The target is an acetyltransferase (GNAT) family protein from Lachnospiraceae.

Target sequence: MRVVLKPVERDDITDKVMARFEQPQTTYYFITNGDEEVGVIRIVDKKDGSRKRISPIWVMSEYRNKGYARQAILEAERVYGANDWCLETILQEKGNLHLYESLGYHQTGRIDKINDRMDIVYYEKD

Starting minibinder: MSSAYRDVKRAFAAANGIDPDDLPDDEEALRELARFLGFPPGEDFDVEDLEEFIALLDRIEDKR

All structures and effects described here were predicted by computation, not measured in experiments.

## Mutant 1: D7→E, N16→F

In the binder's first helix, D7 hydrogen-bonded to target W58 and S61 and formed a salt bridge with target R64, while N16 hydrogen-bonded to target N115. The modelled interaction got much weaker, with no reliable pose. Phenylalanine cannot make asparagine's side-chain hydrogen bond, a plausible cause, though the two mutations were not separated.

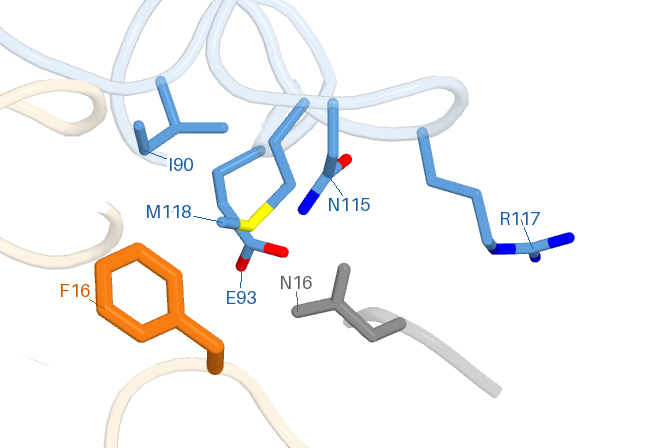
N16→F overlaid on the baseline pose near target N115, R117 and M118, with the old side chain gray, the new one orange and target residues blue. In every panel, a dashed line is a polar contact in that particular model; the text follows the consensus of the predictions, so the two can differ.

## Mutant 2: F53→E, L56→K

Both positions lie in binder helix 3. F53 packed against target Y28, V40, P56, I57 and W58, and L56 against target V8, D12, Y28, F30 and V40. By the model, this mutant was far less likely to bind and could not be placed confidently. Burying charges against such a hydrophobic surface probably costs too much.

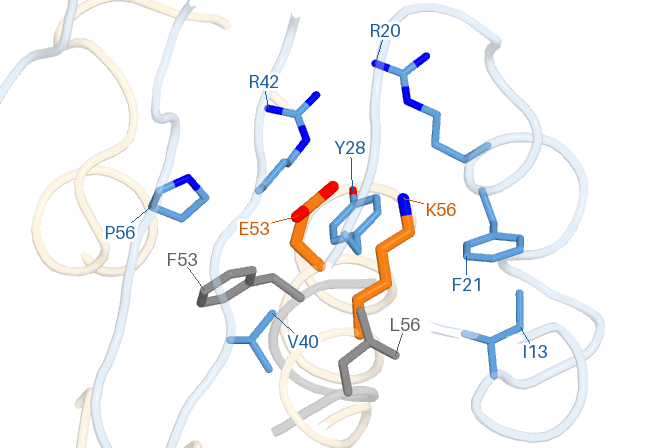
F53→E and L56→K overlaid on the baseline pose near target Y28, V40 and P56.

## Mutant 3: N16→L, F36→Y, E61→F

Binder N16 bonded to target N115, F36 in helix 2 lay against target W58, E93 and M118, and E61 touched target M60. Predicted binding weakened sharply, leaving no dependable pose. Position 16 had again lost its polar side chain, but any of the three mutations could have contributed.

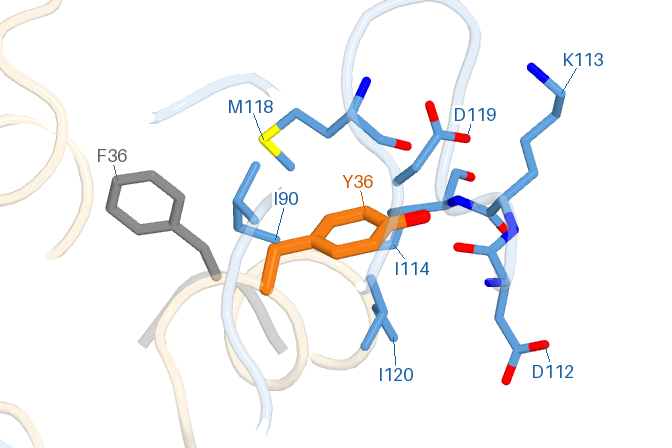
F36→Y overlaid on the baseline pose near target I90, I114 and M118.

## Mutant 4: L56→Q, K63→R

Binder L56 sat on the hydrophobic patch around target Y28 and F30, and K63 formed a salt bridge with target E37. The model rated binding much less likely and found no convincing arrangement. Arginine keeps the charge, so the likelier problem was a polar glutamine facing that patch.

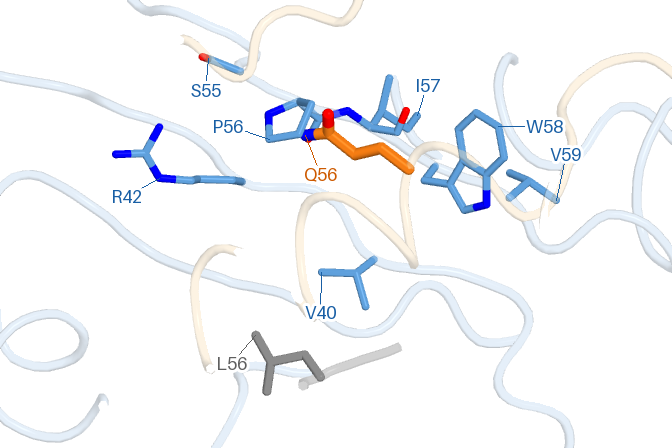
L56→Q overlaid on the baseline pose near target V40, P56 and W58.

## Mutant 5: V8→A, L56→E

Binder V8 touched target W58, and L56 covered target Y28, F30 and V40. The result was a far weaker modelled interaction with no trustworthy pose. Alanine offers the tryptophan less surface, and glutamate would bring a charge into a greasy site beside acidic target D12. Both may have hurt.

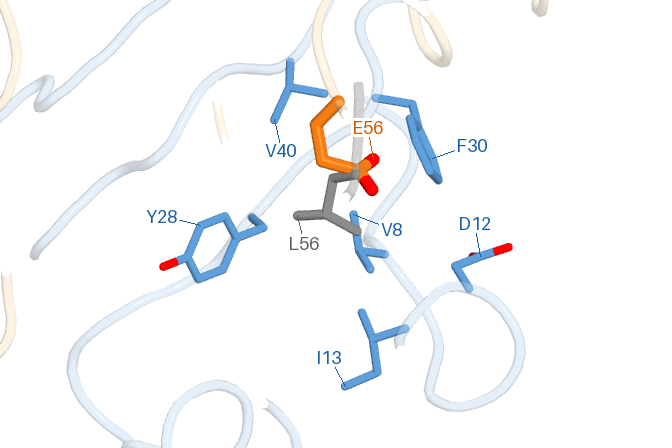
L56→E overlaid on the baseline pose near target D12, Y28, F30 and V40.

## Mutant 6: D7→L, R59→N

Binder D7 made polar contacts with target W58, S61 and R64. R59, in helix 3, paired with target D12 and bonded to the backbone there and at D11. Binding became much less likely by the model, and the pose was uncertain. Neither replacement is charged, so both salt bridges were presumably forfeited.

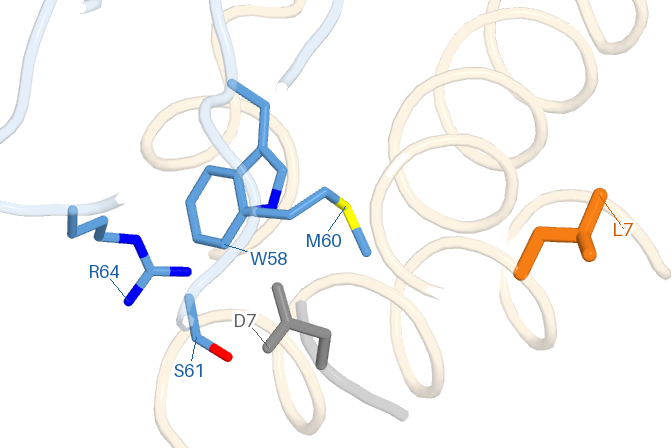
D7→L overlaid on the baseline pose near target W58, S61 and R64.

## Mutant 7: E32→D

E32, in binder helix 2, rested on target I114. Shortening it left the modelled interaction essentially unchanged, and the baseline was retained. Aspartate only grazed target I114 and M118, suggesting that the original contact contributed little.

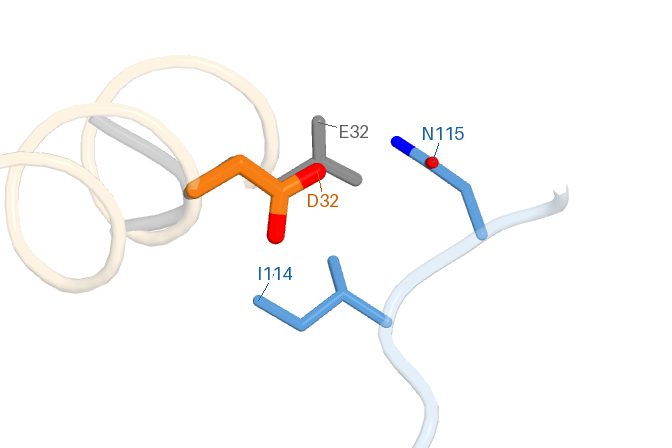
E32→D with target I114 and N115.

## Mutant 8: I60→S, K63→W

Near the end of binder helix 3, I60 packed against target F30, E37 and G39, and K63 paired with target E37. The modelled interaction weakened greatly, and no pose was credible. Lost hydrophobic bulk at 60, lost charge at 63, or both could account for it.

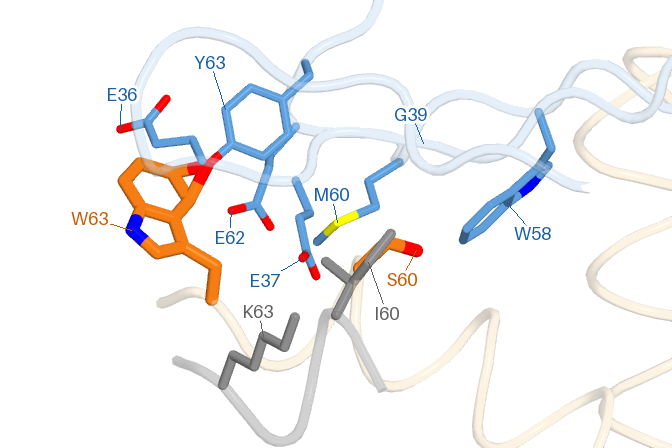
I60→S and K63→W with target E37, G39, W58 and M60.

## Mutant 9: D7→E, F36→Y, K63→R

Binder D7 bonded to target W58 and S61, F36 touched target W58, E93 and M118, and K63 paired with target E37. This time the modelled interaction got stronger, and the mutant became the baseline.

E7 kept those hydrogen bonds and added packing against both partners. Y36 left W58 but reached target I90 and hydrogen-bonded to E93, while R63 formed salt bridges with both target D12 and E37. Each mutation preserved the old chemistry and extended its reach, though none can be credited alone. Their presence here also shifts suspicion for mutants 1, 3 and 4 toward the accompanying mutations.

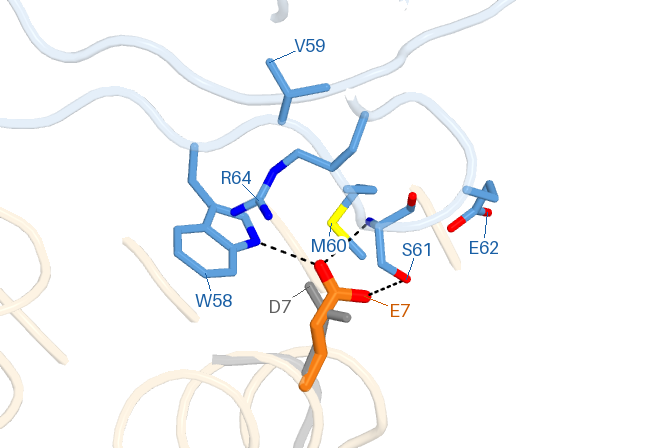
D7→E with target W58, M60, S61 and R64.

## Mutant 10: V8→I

Binder V8, in helix 1, leaned on target W58. The model found this mutant more likely to bind, so it was carried forward. Isoleucine touched the same tryptophan and gained no new partner. Its extra carbon probably covered the ring better, and as the only mutation it can take the credit.

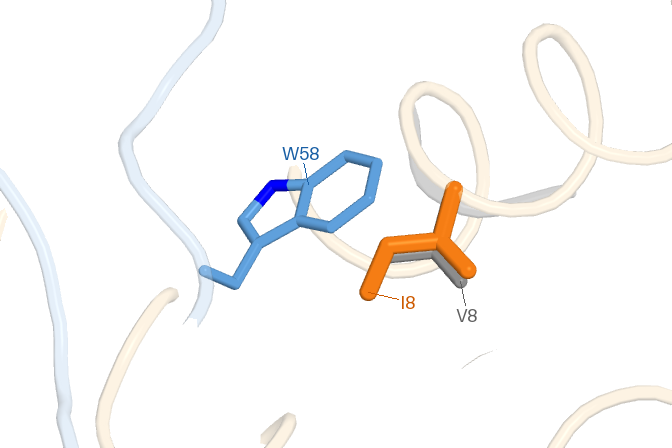
V8→I with target W58.

## Mutant 11: F39→Y, L56→N

F39, in the binder loop after helix 2, packed on target R42 and P56, and L56 occupied the patch around target Y28 and F30. Predicted binding fell steeply, without a well-defined pose. Another polar residue at 56 is the natural suspect, which leaves the effect of the tyrosine unknown.

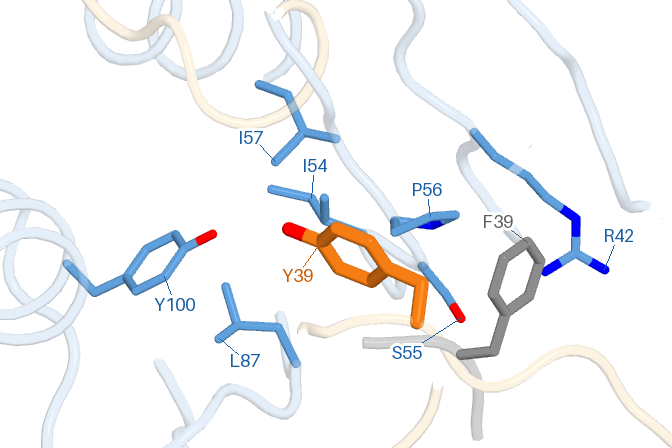
F39→Y overlaid on the baseline pose near target R42, S55 and P56.

## Mutant 12: D49→M

D49, early in binder helix 3, formed salt bridges with target R20 and R42. The mutant was about as likely to bind as the baseline, by the model, and was not adopted. Methionine merely brushed target Q23, Y28 and R42, and binder F39 lost its contact with R42. The salt bridges seemed dispensable, perhaps because water competes well for exposed charges.

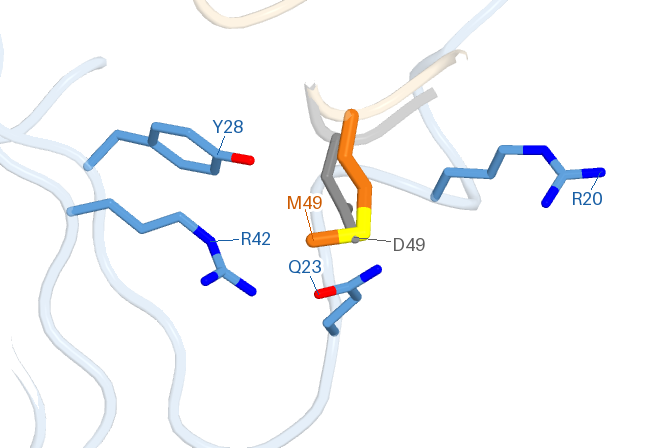
D49→M with target R20, Q23, Y28 and R42.

## Mutant 13: F12→Y, I18→V

Binder F12, in helix 1, packed on target M118, whereas I18, in the following loop, had no consistent target contact. The modelled interaction strengthened, making this the new baseline.

Y12 still lay on M118, and V18 stayed out of contact. The gains were elsewhere: binder P40 met target R53, and binder E52 touched target I13 and bonded to the T14 backbone. A small shift in the binder's seating is possible, but the contacts at the mutated positions do not explain the result.

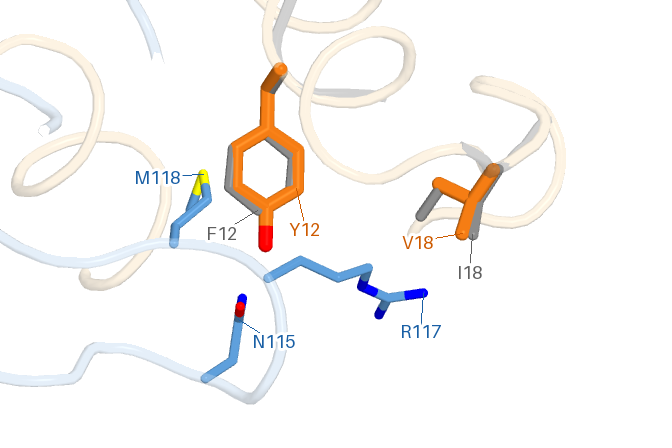
F12→Y and I18→V with target N115, R117 and M118.

## Mutant 14: E7→Q, Y36→E

Binder E7 bonded to target W58 and S61 and paired with target R64. Y36 packed on target I90 and M118 and bonded to E93. The model judged binding far less likely and settled on no clear pose. Glutamine gives up the charge, while glutamate at 36 removes the ring and may repel target E93.

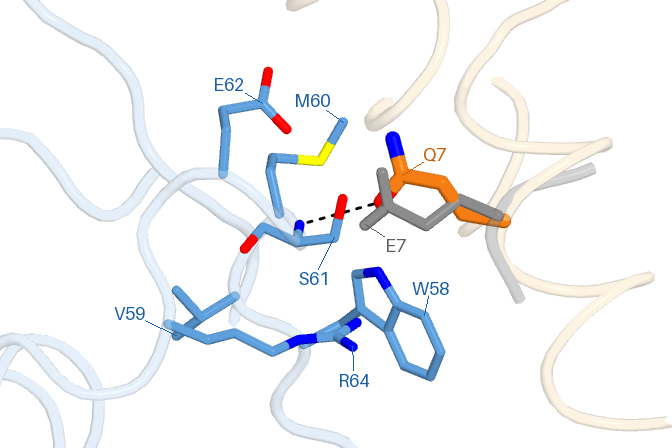
E7→Q with target W58, S61 and R64.

## Mutant 15: A11→S, Y36→L

Binder A11, in helix 1, was only just in reach of target W58, and Y36 sat against target I90, E93 and M118. A much weaker modelled interaction followed. Serine did pack on W58, but leucine hardly reached the tyrosine's partners, and binder E7 lost its contacts with target W58 and M60. Position 36 may need a ring, although the serine could also have disturbed E7.

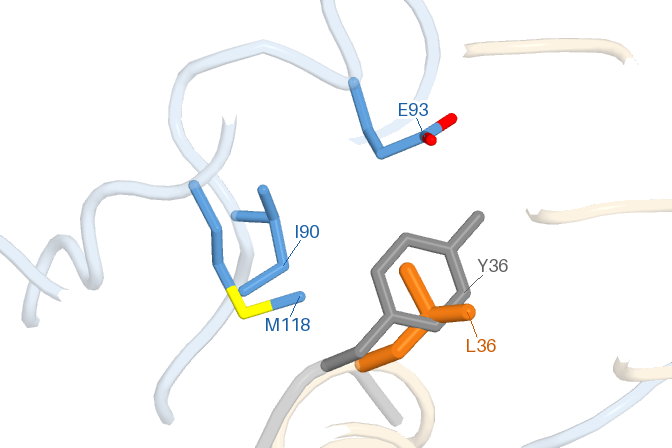
Y36→L with target I90, E93 and M118.

## Mutant 16: P40→D, R59→S

The binder's loop residue P40 touched target R53, and R59 packed on target D12 and bonded to its backbone. The modelled interaction got weaker. D40 kept the R53 contact and gained a backbone hydrogen bond to target S55, but sat near the like charge of target E88. S59 lost D12 and only skimmed target F30. Either the repulsion or the shortened side chain could have outweighed the new bond.

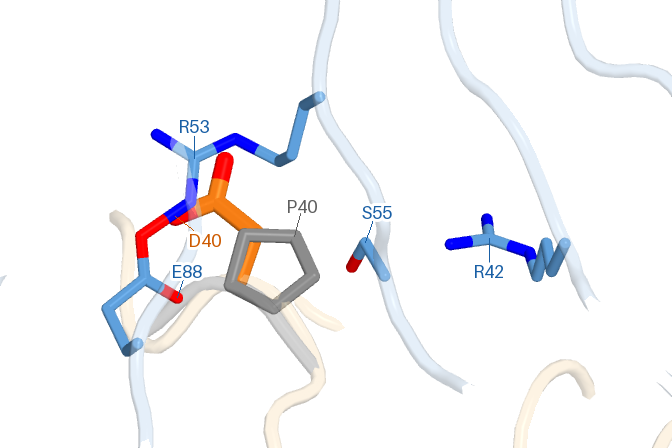
P40→D with target R42, R53, S55 and E88.

## Mutant 17: E7→V, L56→K

Binder E7 held target W58, S61 and R64, while L56 packed against target Y28, F30 and V40. By the model, binding was much less likely, with no secure placement. Valine cannot reproduce the glutamate's polar bonds, and lysine is a poor match for a hydrophobic patch, so both positions probably suffered.

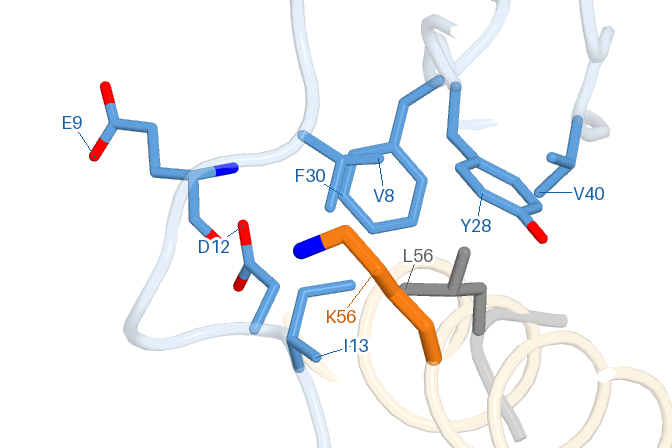
L56→K overlaid on the baseline pose near target V8, Y28, F30 and V40.

## Mutant 18: E32→A, Y36→F, L57→I

Binder E32 contacted target I114 and N115, Y36 touched target I90 and M118 and bonded to E93, and L57 in helix 3 packed on target G39, V40, W58 and M60. The modelled interaction held roughly steady, and the baseline stayed.

A32 lost contact, F36 kept only M118, and I57 kept W58 and M60. Binder E7 also lost some bonds, while binder P41 and E48 gained packing that may have compensated. Set beside the glutamate and leucine mutants, this suggests that the ring at 36 matters more than its hydroxyl.

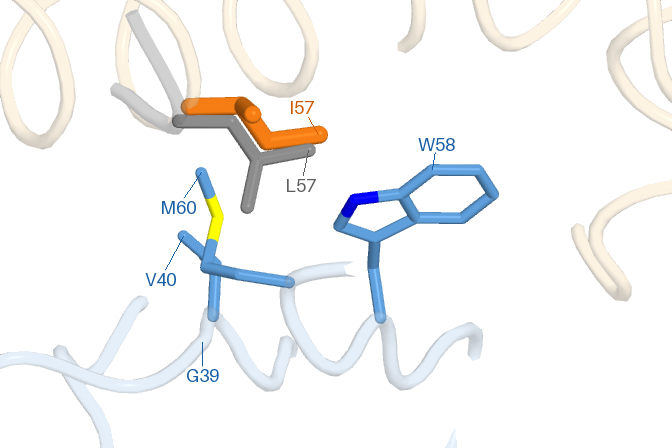
L57→I with target G39, V40, W58 and M60.

## Mutant 19: E7→Q, F53→Y, R64→H

Binder E7 bonded to target W58, S61 and R64, and F53 nestled among target Y28, V40, R42, P56, I57 and W58. The binder's own terminal R64 paired with target E62 and touched Y63. The modelled interaction was far weaker.

Q7 had no lasting contact, and Y53 retained only Y28, P56 and W58. H64 traded the salt bridge for a hydrogen bond to target Y63 and packing on M60. The lost charge at 7 and a hydroxyl in the hydrophobic site at 53 are both plausible causes.

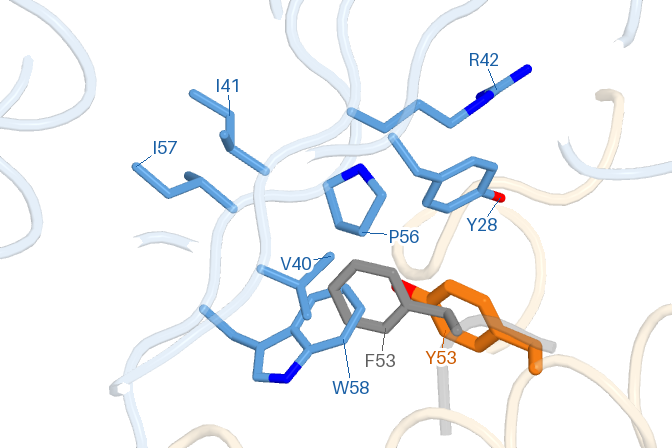
F53→Y with target Y28, V40, P56 and W58.

## What the predictions favor

The best design was mutant 13, carrying D7→E, V8→I, F12→Y, I18→V, F36→Y and K63→R. Its modelled interaction was much stronger than the starting design's, and its interface was predicted with confidence.

Final minibinder: MSSAYREIKRAYAAANGVDPDDLPDDEEALRELARYLGFPPGEDFDVEDLEEFIALLDRIEDRR

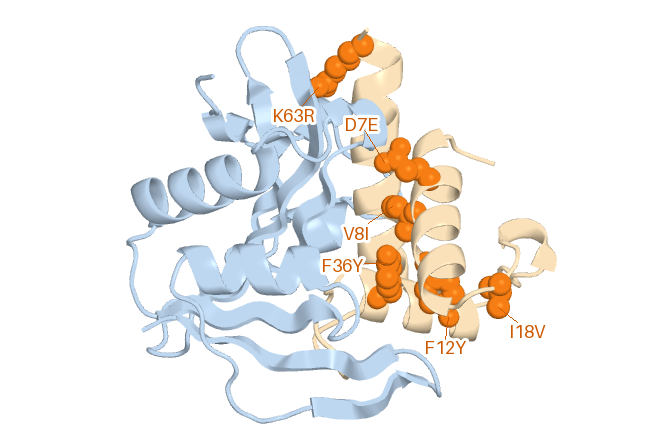
The final complex, with the target pale blue, the binder pale orange and the side chains that differ from the start as orange spheres.

The predictions favor a hydrophobic face on binder helix 3, with F53, L56, L57 and I60 covering target Y28, F30, V40 and W58. Isoleucine at binder position 8 suited W58 better than valine, the one gain traced to a single mutation. Near target M118, the favored designs had aromatic rings at binder positions 12 and 36, and an asparagine at 16 bonding to target N115.

Around that core, the model preferred an acid at binder position 7, facing target W58, S61 and R64, along with arginine at 59 and a positive charge at 63, toward target D12 and E37. Binder positions 32 and 49 were forgiving.

The predictions argue against polar or charged residues at binder positions 53 and 56, an uncharged residue at 7, a hydrophobic one at 16, and loss of the ring at 36. These warnings all come from combined mutations, so they are inferences, with the most repeated evidence at positions 7 and 56.